Mutating a minibinder against the tail completion protein

The starting design is a 74-residue minibinder with three helices, all resting against its target, the tail completion protein.

Target: MKTYDAIIRGFYAPLAAYLGRDLVQADTVAARPALPFASYKVLVPRIVQNGPESGHAEFDIGESSVTERKLTDIEATFSFNFYGRNDLEAMELAAKAEEYLDFVGEFALRDNGLTVVEVTNPQDRTLYLGDAYEYRVGFDVRFRVQEVKERISPLIDTAEIEQI

Starting design: NHHSKDFRLGGEYSDEFIENKEVRKLLEKYSKKFDEIHERIKAAGGDKEKIEELKREMGEAMKEYQRLVEEAMQ

This is the structural model for those sequences.
């Protein structure tokens, strides 16, 4: 739960401003934003956890204690959709978002603790609603965030032996 | 309407962001600036030095925008 909130907080403000359009969580019944707009949704939670025996650890050795930092990469996949008044408008908004996530925004997102691991190819997701089209383009994004856990041990502890 | 299986994490943040008038003013101002820089990147025609400078300019503007948003949402 906290991982998804951290990811959303990391991409929301930058992406919303880069797009210049409303960015909303999908699956709400609230009135739709004015077109064009974008939406996001968590697809599948994927947590990559490193146990004490399998994780990466950093050690800061003090005079009387050791600080152990356990670093765990956690990944999650979000679905992004871009809605337009026509197919070109939806495609252009999706391309703008893809450019930011894949290239232009790399360092700003990393400053927020986010790595973009993968952006899938944009796909036309347009729906015919019986008397009108919902012009929609979408792609998935896999994000990575690093979780840091710390513990402090006395120097006579066996922590150095367990660090691997 | 809403799916009750849903956690509302991030949805609450997006609602707070959208409902904050000061944040929306910042978003509108900086979105125009990002659009201007983006058009200059497209106009650079593959000139890597010019593109790198423009990306740095955008990064600086993005840092300032995010700082101001953070202050407005306190």

Binder helix 1 lies against target Tyr12, helix 2 passes over target Ala16 and Ala17, and helix 3 reaches target Pro14, Tyr100 and Phe103. The structures and binding effects described here all come from prediction, and none has been measured. Each mutant is made from and compared with the baseline, the best design so far. Mutations always refer to the binder.

What does R40K, in helix 2, do?

Result: The prediction is essentially unchanged. Neither arginine nor lysine holds a steady contact with the target here, and the swap keeps the positive charge.

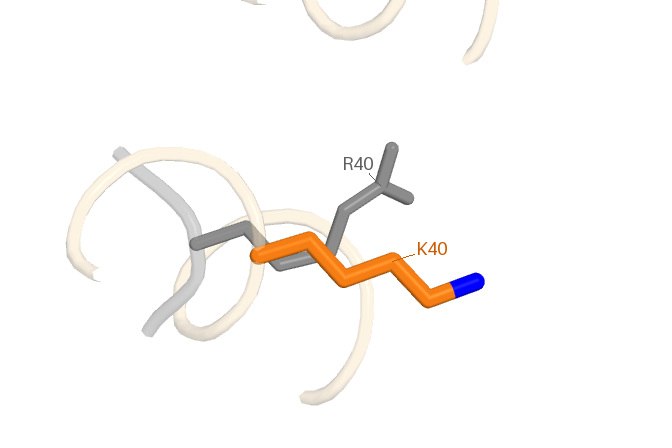
R40K, with the old side chain gray and the new one orange; target residues, blue in these close-ups, are too distant to appear. The close-ups each come from a single predicted structure, whose polar contacts are dashed; a bond that most other predictions lack is treated as absent in the text.

How does D35R, also in helix 2, fare?

Result: It comes out far behind in the prediction. Binder Asp35 forms a salt bridge with target Lys96, whereas the mutant cannot be placed on the target with confidence. Putting a positive charge opposite lysine probably turns attraction into repulsion.

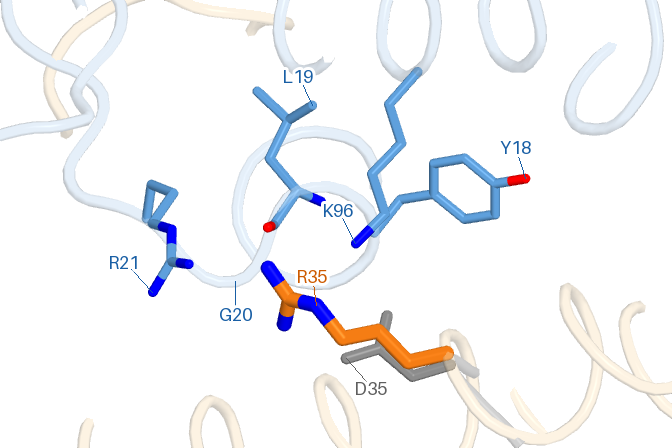
D35R laid onto the baseline pose, near target Tyr18, Leu19, Arg21 and Lys96.

What follows from I18R in helix 1?

Result: The mutant is predicted to bind better and becomes the baseline. Isoleucine only grazes target Tyr12, Leu23 and Val24. Arginine packs against target Val24 and forms a salt bridge with target Asp22, so its longer reach seems useful, even though binder Ser14 loses its hydrogen bond to target Tyr40.

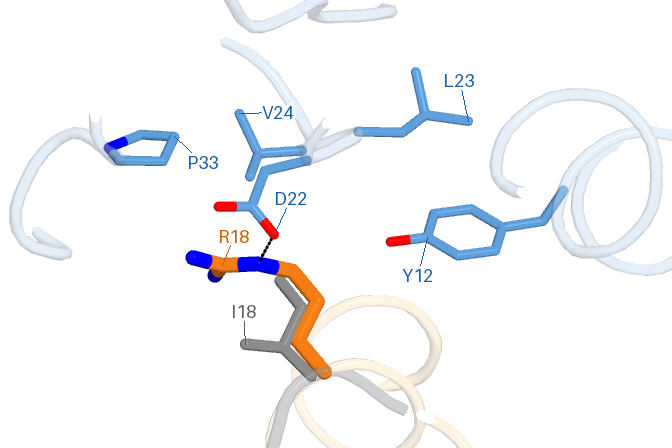
I18R beside target Tyr12, Asp22, Leu23 and Val24.

Does Q66E, in helix 3, matter?

Result: The model sees little difference. Glutamate, like the similarly shaped glutamine, rests on target Pro14 and hydrogen-bonds to target Asn112. The baseline keeps glutamine.

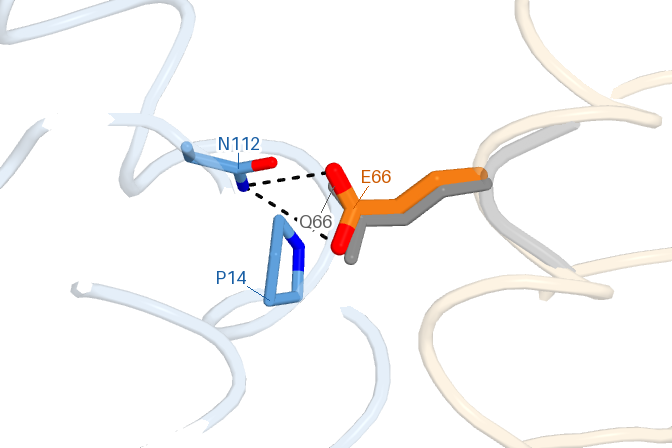
Q66E with target Pro14 and Asn112.

What about D6Y+F17Y, in the opening loop and helix 1?

Result: This mutant is less likely to bind, by the model. Position 6 has no lasting target contact either way, and binder Tyr17 covers target Tyr12, Ala13 and Ala16 just as phenylalanine does. The contacts leave the drop unexplained, and neither mutation can be singled out.

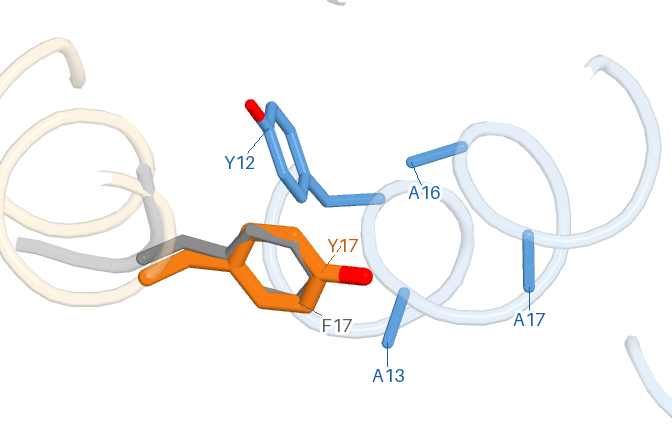
F17Y against target Tyr12, Ala13, Ala16 and Ala17.

How does F7H+Y65F, in the opening loop and helix 3, compare?

Result: It comes out level and is not kept. Binder His7 gives up phenylalanine's contact with target Met1. Binder Phe65 still packs on target Ala13 and Ala17 but lacks the hydroxyl that bonded to the Ala13 backbone. That bond looks dispensable, although shifts elsewhere, including binder Met62 reaching target Ala17, could compensate.

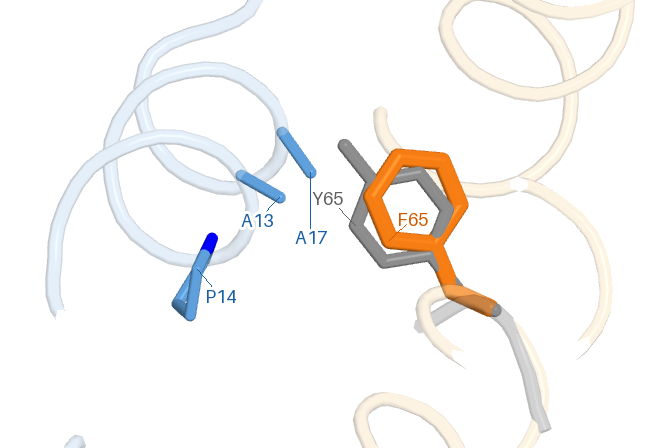
Y65F over target Ala13, Pro14 and Ala17.

What happens when a loop mutation accompanies the charge reversal, in H3T+D35R?

Result: The mutant is predicted to bind far worse. Again no reliable binding arrangement emerges. Binder His3 has no steady target contact to lose, and D35R alone was similarly damaging, so disrupting the pairing with target Lys96 is the likely cause.

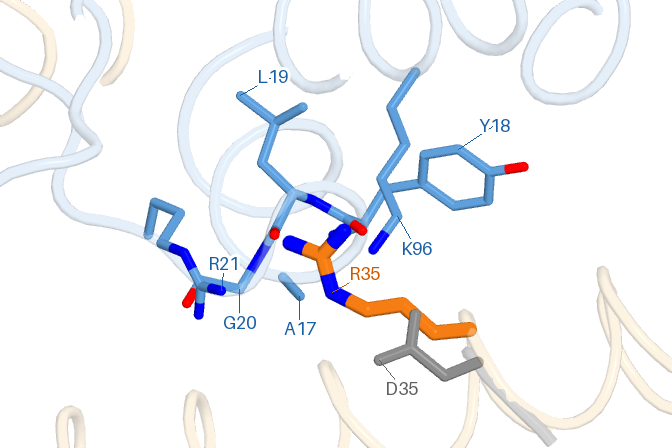
D35R from the double mutant, laid onto the baseline pose near target Tyr18, Arg21 and Lys96.

What is the effect of Y13L in helix 1?

Result: The prediction puts it behind the baseline. Leucine keeps tyrosine's contacts with target Arg9 and Tyr12 and also touches target Ile8. A flat aromatic ring may fit against arginine and tyrosine better than a branched side chain does.

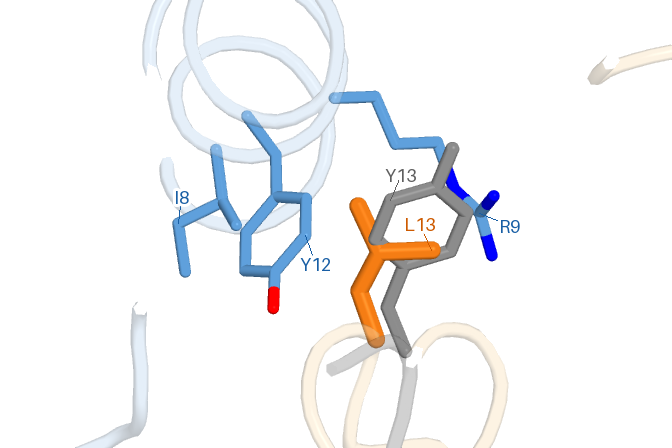
Y13L next to target Ile8, Arg9 and Tyr12.

And S14V, one position along?

Result: By the model, this mutant is more likely to bind, and it is carried forward. Both side chains sit on target Tyr12, but valine offers the ring a larger nonpolar surface, and serine's hydrogen bond to target Tyr40 was already gone. That packing may outweigh the loss of backbone hydrogen bonds from binder Gly10 and Gly11 to target Tyr40 and Gln25, respectively.

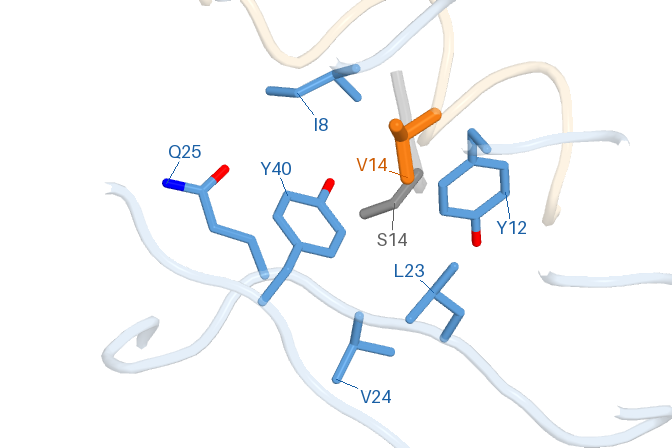
S14V among target Tyr12, Val24, Gln25 and Tyr40.

What comes of G10A+G59A, in helices 1 and 3?

Result: The pair comes out ahead in the prediction and joins the baseline. Binder Gly10 only brushes target Asp5 and Ile8; alanine packs on both and makes a backbone hydrogen bond to Asp5. Binder Ala59 meets target Phe107 and Ala108, where glycine had no steady contact.

Elsewhere, the backbone of binder Phe7 bonds to target Arg9, binder Ile41 reaches target Val104, and binder Ile51 reaches target Phe103. Alanine favors helices more than glycine does, so both stiffening and filling space may help, but the credit cannot be divided between the mutations.

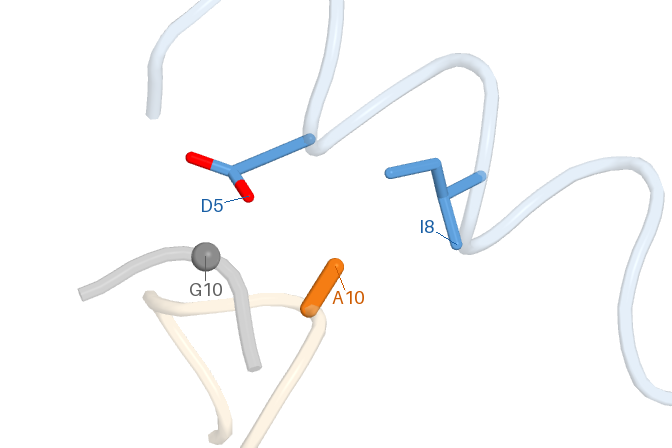
G10A beside target Asp5 and Ile8.

Does L27I, in helix 2, change anything?

Result: Predicted binding stays about the same, and leucine remains. Isoleucine keeps contact with target Ala17 but not Ala16. Binder Arg24 loses its salt bridge to target Asp22, while binder His38 gains a hydrogen bond to target Tyr18, so the rearrangements may offset one another.

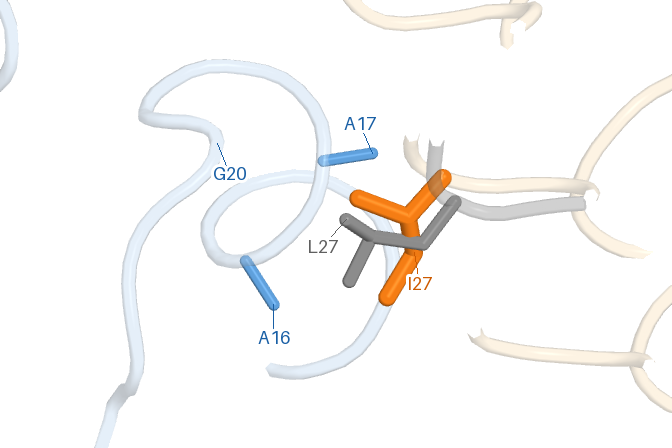
L27I near target Ala16, Ala17 and Gly20.

How does a larger side chain in helix 1, A10L, perform?

Result: It ties with the baseline. Leucine packs on target Asp5, Ile8 and Arg9, but the backbone bond to Asp5 disappears and binder Tyr13 leaves target Arg9. The extra bulk seems only to trade contacts.

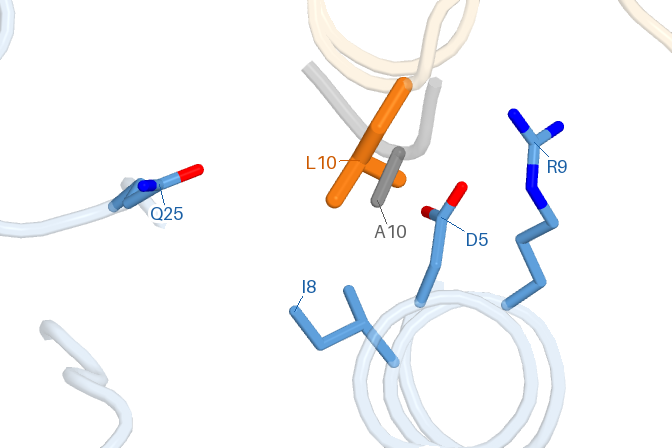
A10L with target Asp5, Ile8, Arg9 and Gln25.

What does E52V do in helix 3?

Result: The prediction hardly moves. Valine touches target Phe107 as glutamate does, so this contact apparently needs no negative charge.

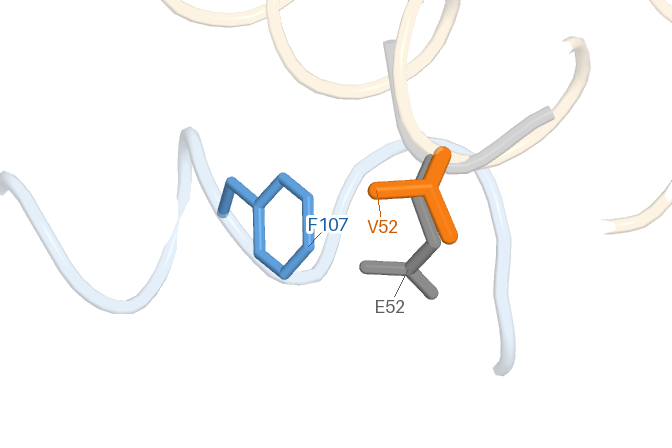
E52V against target Phe107.

Where does F17L+M62L, in helices 1 and 3, leave the design?

Result: It is predicted to bind worse. Binder Leu17 keeps target Tyr12 but loses Ala13 and Ala16, while binder Leu62 retains methionine's contacts with target Pro14, Tyr100 and Ala108. Binder Ser31 and Tyr65 also lose their hydrogen bonds to the target backbone. Reduced coverage at position 17 is a plausible cause, but either mutation could be responsible.

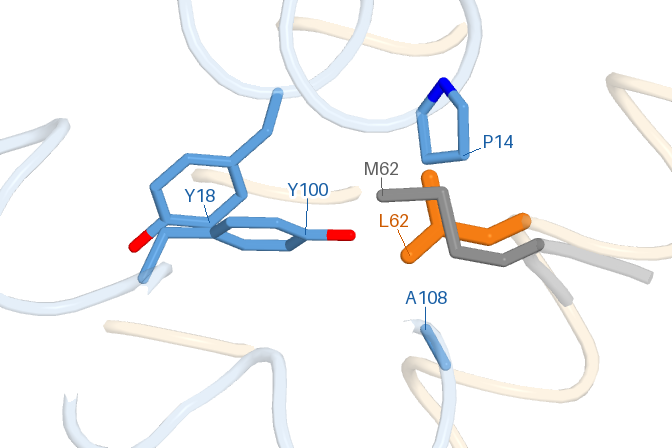
M62L among target Pro14, Tyr18, Tyr100 and Ala108.

What about R8Q+A10P, where the opening loop meets helix 1?

Result: The model rates it on a par with the baseline. Position 8 only skims the target with either residue. Binder Pro10 still packs on target Asp5 and Ile8, although the backbone bonds from binder positions 10 and 7 are lost. Proline is probably tolerated because a helix's first turn accommodates it.

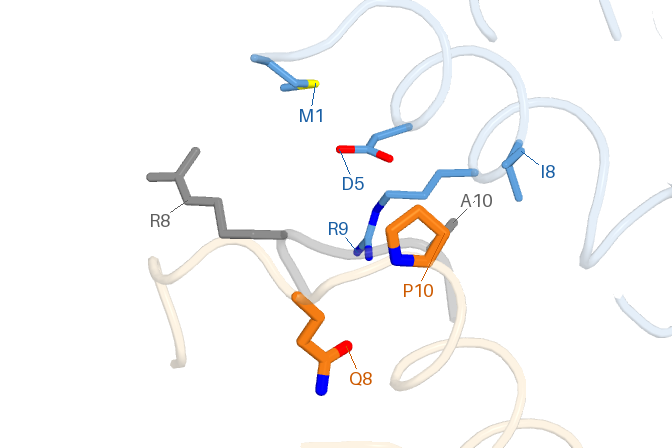
A10P and R8Q near target Met1, Asp5, Ile8 and Arg9.

Does F7Y, in that loop, make a difference?

Result: No clear change is predicted. Both residues hydrogen-bond to target Arg9 through their backbone, which an added ring hydroxyl need not disturb.

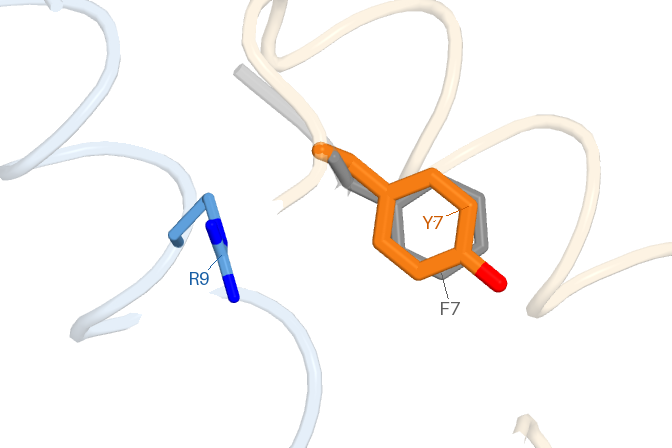
F7Y beside target Arg9.

How does the charge reversal E52K fare in helix 3?

Result: It finishes even in the prediction. Lysine lies against target Phe107, as glutamate and valine do, suggesting that this position is indifferent to charge.

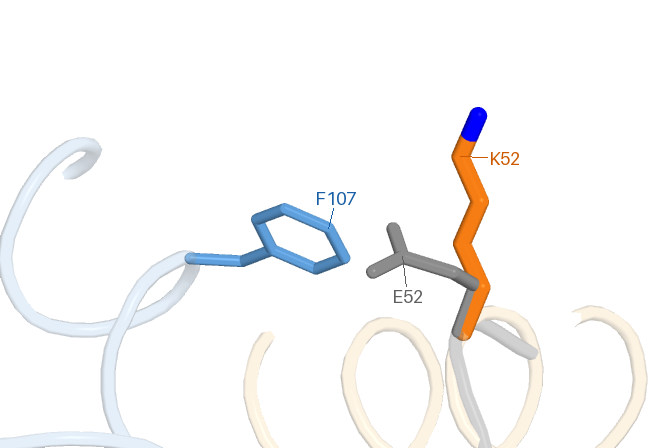
E52K against target Phe107.

What happens with R18F in helix 1?

Result: Predicted binding is comparable, and arginine stays. Phenylalanine packs on target Asp22 and Val24, giving up arginine's salt bridge to Asp22 and its hydrogen bond to the backbone of target Ala31. With arginine ahead of isoleucine and level with phenylalanine, reaching this patch seems to matter more than carrying a charge.

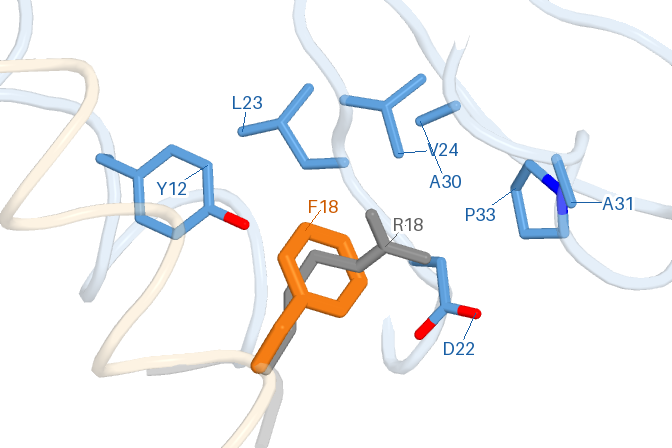
R18F with target Asp22, Val24, Ala31 and Pro33.

What is the effect of M62Y in helix 3?

Result: The mutant is less likely to bind, by the model. Tyrosine keeps the packing on target Pro14, Tyr100 and Ala108 and adds a hydrogen bond to the Pro14 backbone, while binder His38 gains one to target Tyr18. These contacts do not explain the decline; flexible methionine may simply fit the space better.

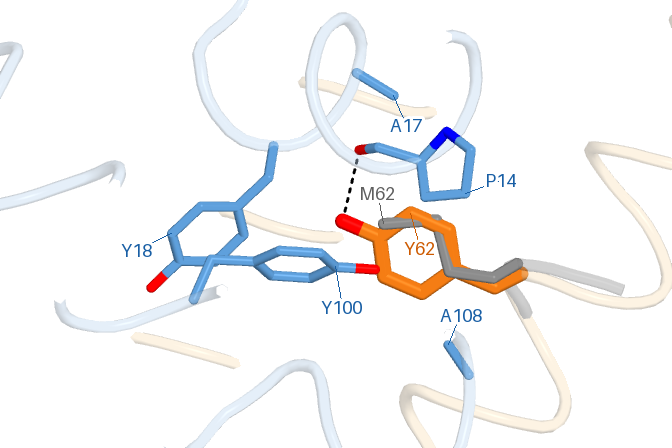
M62Y among target Pro14, Tyr18, Tyr100 and Ala108.

The best design overall carries G10A+S14V+I18R+G59A. It is predicted to bind far better than the starting design, with a confidently modelled interface.

Final design: NHHSKDFRLAGEYVDEFRENKEVRKLLEKYSKKFDEIHERIKAAGGDKEKIEELKREMAEAMKEYQRLVEEAMQ

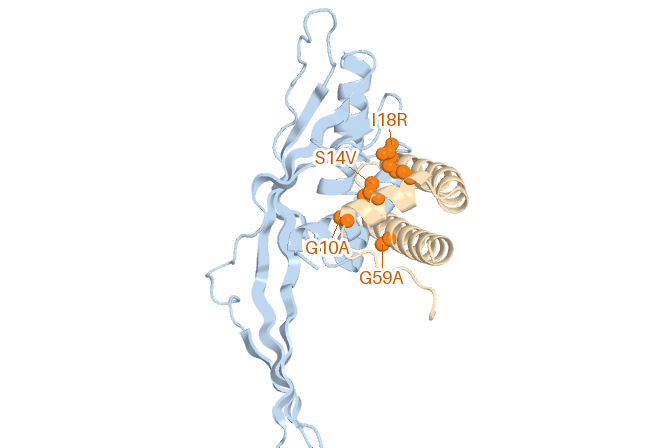
The final complex, with the target pale blue, the binder pale orange and the side chains that differ from the start as orange spheres.

For this target, the predictions favor nonpolar packing along its helices, with a well-placed charge. Around target Tyr12, they favor an aromatic residue at binder position 13, valine at 14 and a side chain at 18 large enough to reach target Asp22 and Val24, such as arginine or phenylalanine. Binder Phe17 is best retained, although its replacements were tested only alongside other mutations.

Further along, the predictions favor binder Asp35 opposite target Lys96, and binder Met62 against target Pro14, Tyr100 and Ala108. They prefer alanine to glycine at binder positions 10 and 59 taken together, the latter facing target Phe107 and Ala108. Binder positions 7, 27, 40, 52 and 66 tolerate the substitutions tried, and position 10 also accepts leucine or, alongside R8Q, proline.

The predictions argue most strongly against arginine at binder position 35, and also against leucine at 13 and tyrosine at 62, even where the new side chain adds a contact.